Changing a nanobody against an SCP2 domain protein

The target is an SCP2 domain-containing protein from the TACK group.

Target sequence: MSSFEALDGIVKKVQSNPGLLQEFRKFSGKIFQFSLKEGDAFHLSIGPDGTPMLERGNHQSPSATITASDSALVDILTGKADAVQSFFMGKVKVSGDLMSVQGLVNLLKKIR

Starting nanobody, numbered sequentially along the chain: QVKLQQSGGGLVQPGGSLRLSCAASESISGLYAVGWYRQAPGNQRELVATIFDDGGTHYADSVKGRFTISRDNAKNTVYLQMNNLEPGDTAVYYCNLKALDPSGTYKIYWGQGTQVTVSS

Every structure and outcome described here was computed, and binding was never measured.

The first mutant carried P102K in the binder's CDR3, where the proline had made no lasting contact with the target. The change was predicted to be helpful, and this mutant replaced the starting design as the incumbent. The lysine brushed target M99 and Q102. Its long, flexible side chain may have reached a surface that proline could not, although such light contacts leave the reason uncertain.

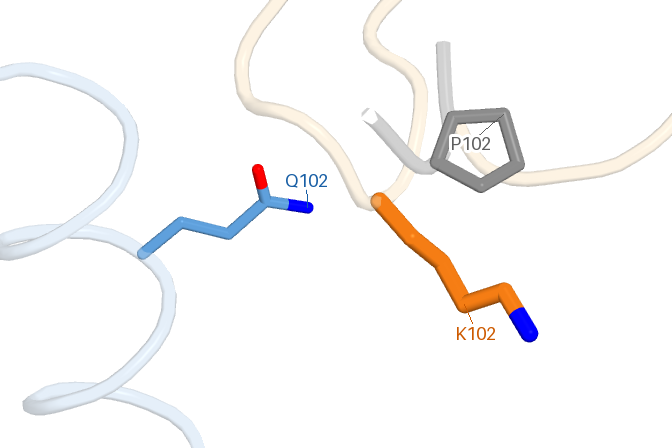
Binder change P102K near target Q102, with the old side chain gray, the new one orange and target residues blue. These views use one predicted model apiece and draw its polar contacts as dashes; the text goes by what most predictions agree on, which may be fewer bonds.

Next came Y32W in CDR1, replacing a tyrosine that only grazed target F88. The predicted effect was negative, and the tyrosine stayed. Tryptophan grazed F88 in much the same way, so the larger ring gained no new partner. The contacts do not explain the loss.

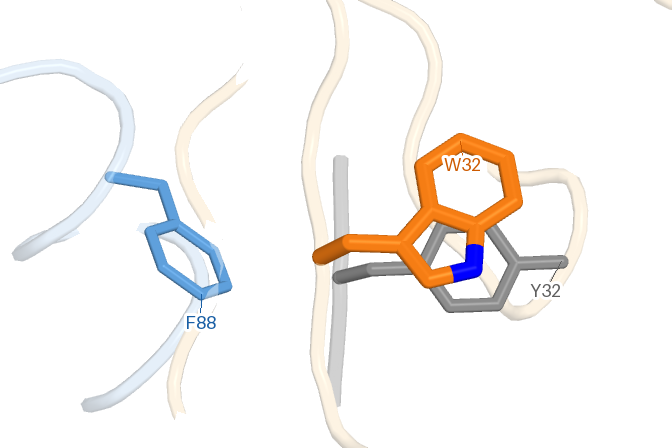
Binder change Y32W beside target F88.

Another mutant combined Y32I with D101K in CDR3. Besides the light touch of Y32 on target F88, the old residues supplied a backbone hydrogen bond between binder D101 and target Q102. The pair was predicted to be very harmful and was dropped. The nanobody could no longer be placed reliably on the target. Removing the ring or reversing the charge might have disturbed a loop, but their effects could not be separated.

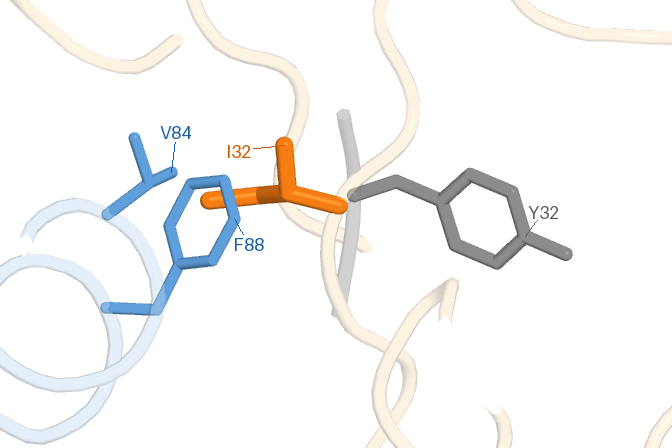
Binder change Y32I, overlaid on the incumbent's pose, with target V84 and F88.

L31M altered a CDR1 leucine that rested against target V84 and F88. Its predicted effect was strongly negative, so the incumbent stood. No dependable binding pose emerged. Methionine is hydrophobic like leucine but unbranched and more flexible, and oily character alone was apparently not enough here.

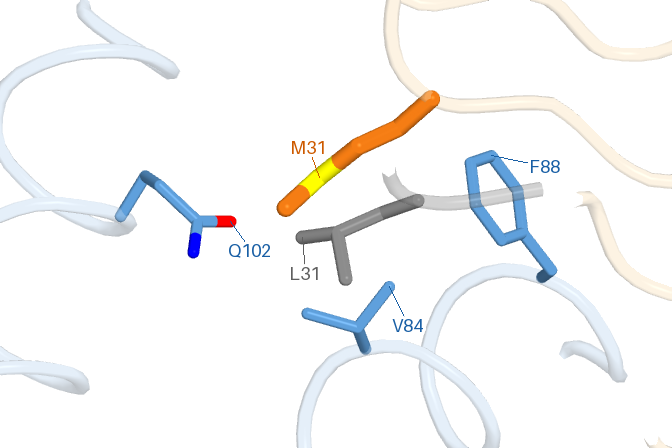
Binder change L31M with target V84, F88 and Q102.

Two positions along, A33L replaced an alanine whose methyl group lay against target F88. This change was predicted to be very harmful and was discarded. The position of the nanobody on the target became uncertain. When a residue as small as alanine already reaches its partner, there may be little spare room, and leucine probably crowded the ring.

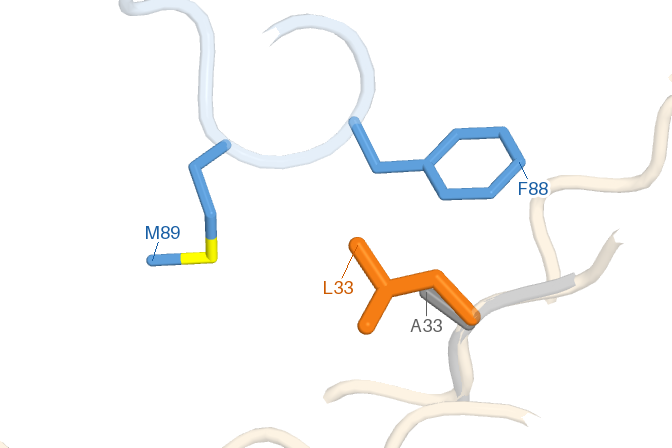
Binder change A33L, overlaid on the incumbent's pose, with target F88 and M89.

In CDR3, Y106R replaced a tyrosine that sat against target F87 and F88. The predicted effect was large and negative, and Y106 remained. The mutant had no trustworthy pose. Arginine can interact with aromatic rings, but it apparently could not substitute for the broad, rigid surface that tyrosine offered these two phenylalanines.

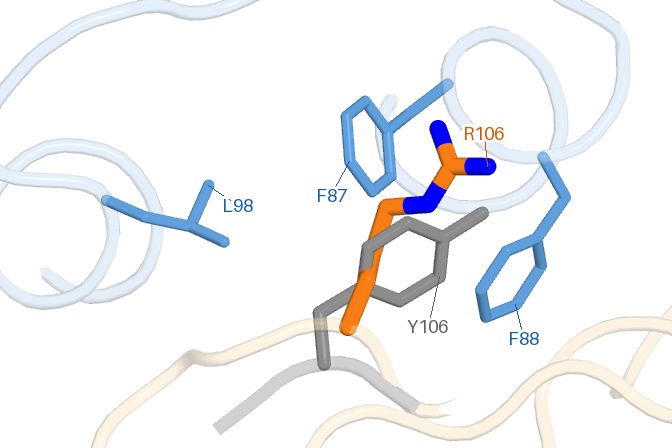
Binder change Y106R, overlaid on the incumbent's pose, with target F87, F88 and L98.

K102S changed the binder lysine that lightly met target M99 and Q102. It was predicted to be harmful, so the lysine was kept. Serine made no persistent contact with the target. This suggested that the earlier gain owed something to lysine itself, perhaps its reach or charge, beyond the mere removal of proline.

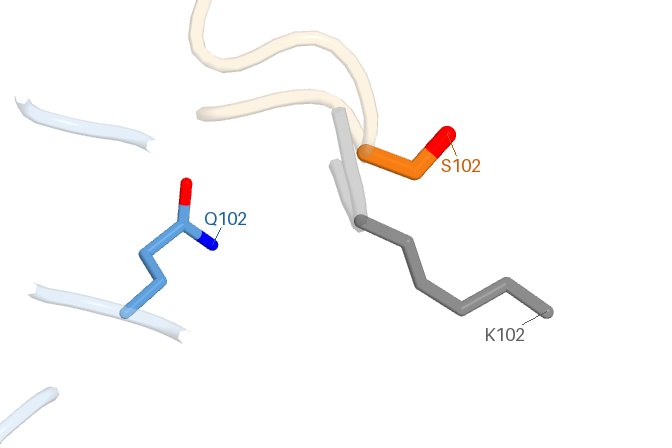
Binder change K102S near target Q102.

F52H moved the search to CDR2, where the phenylalanine lay against target Q85, F88 and M89. The prediction was of a strongly negative effect, and the change was not retained. The complex could not be modelled with confidence. Histidine keeps a flat ring, but a smaller and more polar one, which probably suited the greasy surface of F88 and M89 poorly.

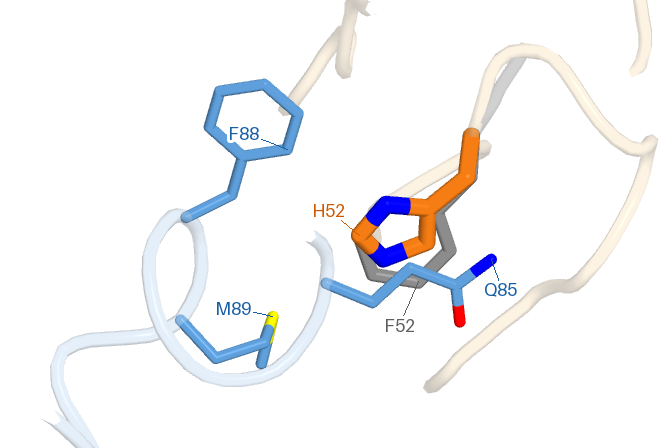
Binder change F52H, overlaid on the incumbent's pose, with target Q85, F88 and M89.

A99H replaced a CDR3 alanine that had no consistent contact with the target. It was predicted to be harmless, with no clear gain, and the incumbent kept its alanine. Histidine also stayed clear of the target. The position seemed to have room for a larger side chain, though this one found nothing to engage.

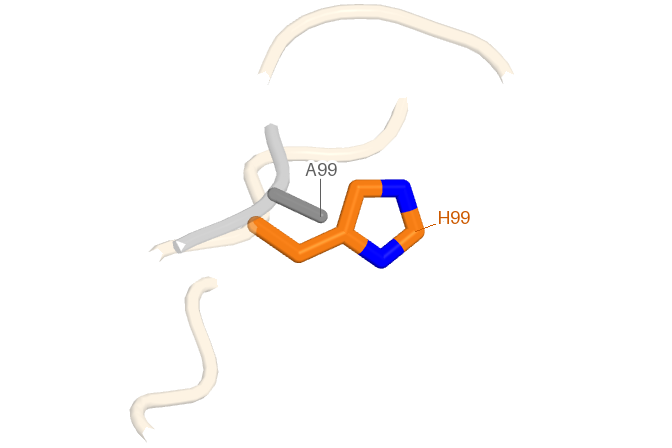
Binder change A99H, with no target residue close enough to be drawn.

Y106A returned to the binder tyrosine that leaned on target F87 and F88. This mutant was set aside, as the change was predicted to be very harmful. Again no reliable pose was found. Alanine removes the ring without adding a charge, so together with Y106R it pointed to the loss of aromatic packing as the likely problem.

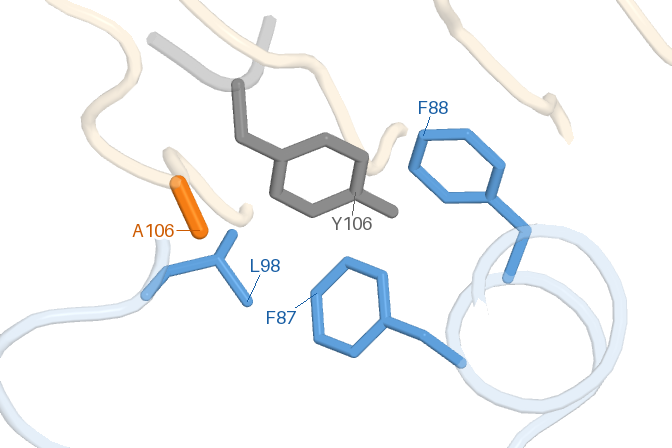
Binder change Y106A with target F87, F88 and L98.

With K102V, the binder lysine that skimmed target M99 and Q102 gave way to a branched hydrophobic residue. The predicted effect was negative, and lysine again stayed. Valine did not keep in touch with the target. Proline, serine and valine differ in chemistry, but all are short and uncharged, so length or positive charge probably explained the preference for lysine.

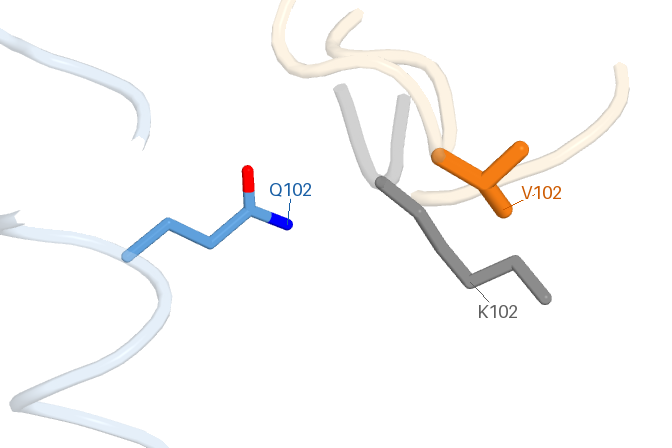
Binder change K102V near target Q102.

The following mutant joined A33Y in CDR1 with D54G in CDR2. The alanine had nestled against target F88, and the aspartate had formed a hydrogen bond to target Q85. Together they were predicted to be very harmful, and neither was kept. The model settled on no credible arrangement. Tyrosine may have crowded F88, as was suspected for leucine, while glycine has no side chain to bond with Q85. Either could have been responsible.

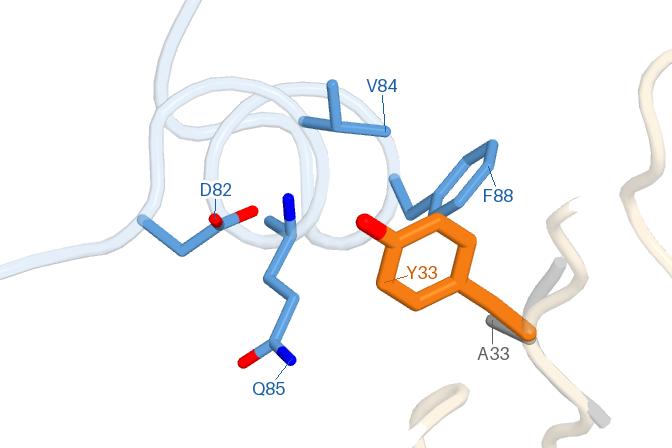
Binder change A33Y, overlaid on the incumbent's pose, with target D82, V84, Q85 and F88.

S103N changed a CDR3 serine that just reached target M99. It was predicted to be helpful, and the mutant, now carrying both K102 and N103, became the incumbent. Asparagine lightly touched target Q102 as well as M99. Its longer polar side chain may have fitted this edge of the interface better, though the added contact was faint evidence for a cause.

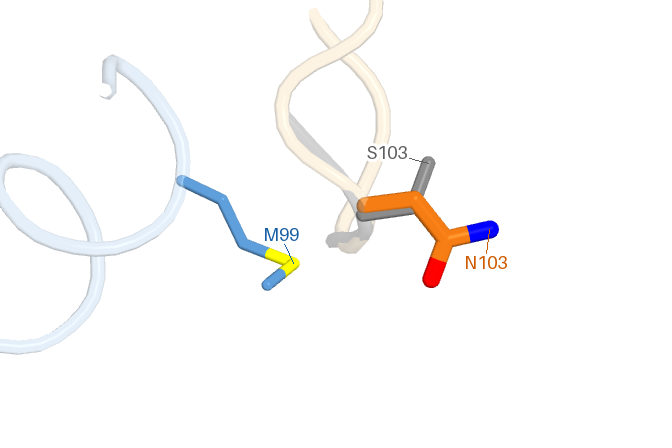
Binder change S103N near target M99.

D54R replaced the CDR2 aspartate that was hydrogen-bonded to target Q85. The predicted effect was sharply negative, leaving the incumbent unchanged. The nanobody's placement became unreliable. Aspartate is short and accepts hydrogen bonds, whereas arginine is long and donates them, so the geometry of the link to Q85 was probably lost.

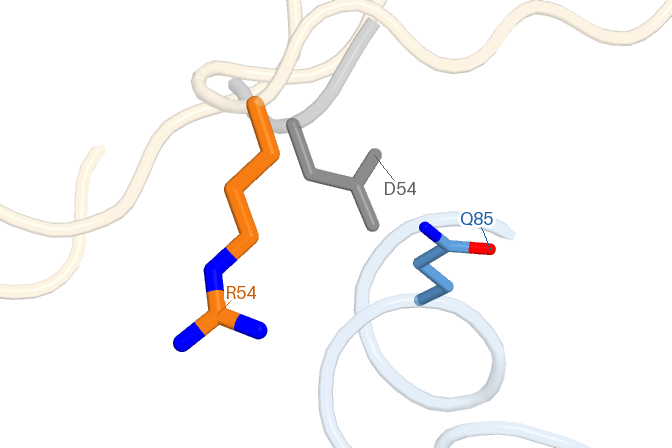
Binder change D54R beside target Q85.

L31R in CDR1 and A99I in CDR3 were then made together. The leucine lay against target V84 and F88, and in this incumbent the alanine grazed F88. The combination was predicted to be helpful, and both changes passed into a new incumbent. R31 still rested on V84 and F88 and added a salt bridge to D82, in a target loop. I99 only brushed F88, but its binder neighbour L100 gained contact with target F87. Arginine has a hydrocarbon stem for packing and a charged tip for pairing, and methionine's lack of that tip may explain why L31M fared differently. Isoleucine might also have steadied CDR3. Neither change was tested alone, so the credit could not be assigned.

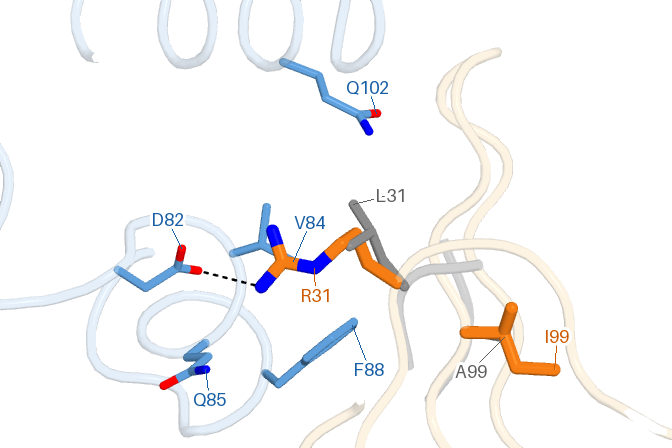
Binder changes L31R and A99I with target D82, V84, Q85, F88 and Q102.

I99L and D101N came as a pair in CDR3. The isoleucine had lightly touched target F88, and the aspartate had a backbone hydrogen bond to target Q102. Their predicted effect was strongly negative, and both were rejected. L99 had no regular target contact, N101 merely grazed Q102 without the hydrogen bond, and binder L100 lost its contact with target F87. Although both changes look conservative, moving a branch or removing a charge may have shifted the loop. Which mattered more remained unknown.

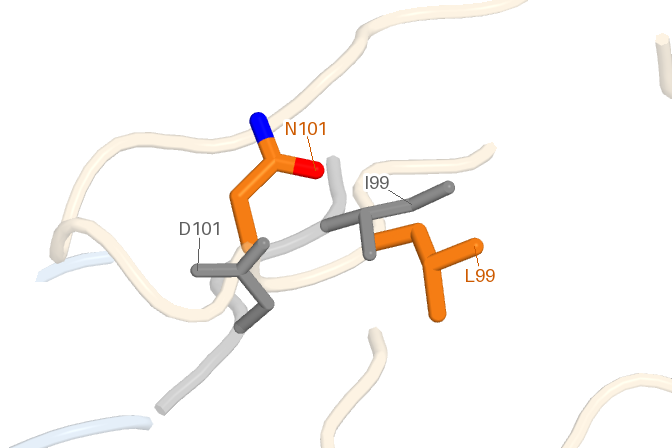
Binder changes I99L and D101N, with no target residue close enough to be drawn.

The best design overall carried L31R, A99I, P102K and S103N. It was predicted to be a large improvement on the start, and its interface was modelled with confidence.

Final nanobody sequence: QVKLQQSGGGLVQPGGSLRLSCAASESISGRYAVGWYRQAPGNQRELVATIFDDGGTHYADSVKGRFTISRDNAKNTVYLQMNNLEPGDTAVYYCNLKILDKNGTYKIYWGQGTQVTVSS

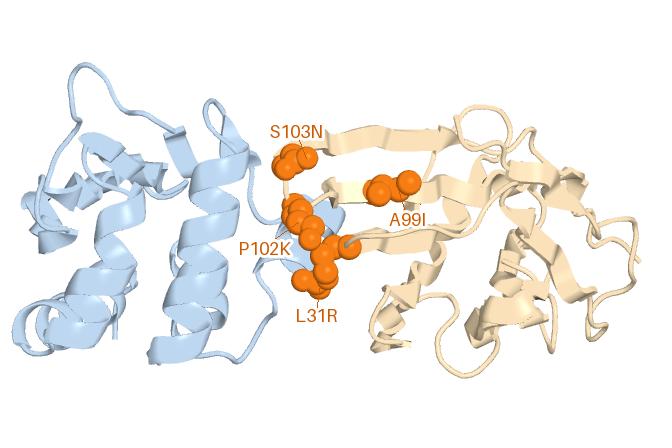
The whole final complex, with the target pale blue, the binder pale orange and the side chains that differ from the start as orange spheres.

The predictions favored a binder that closely covered the target's hydrophobic, helical patch around F88. In the final design, binder R31, A33, F52, K98, L100 and Y106 all met that ring. L100 also reached target V84, F87, L98 and Q102, while binder L47, T50, F52 and H58 surrounded target M89. Within this core, the preferred side chains were a small one at binder position 33, a nonpolar aromatic ring at 52 and an aromatic ring at 106. Positions 47, 50, 58, 98 and 100 were never varied, so their preferences remained untested.

Around the core, the predictions favored polar partners: binder D54 for target Q85, the backbone bond between binder D101 and target Q102, and binder R31 for target D82, the last supported only in combination with I99. Lysine at binder position 102 and asparagine at 103 were preferred near target M99 and Q102. The changes to avoid, on these predictions, were added bulk at binder position 33, loss of the ring at 106, histidine at 52, arginine at 54 and short, uncharged residues at 102. Even close substitutes such as L31M and Y32W were disfavored, and both mutants that replaced D101 did poorly, though each carried a second change.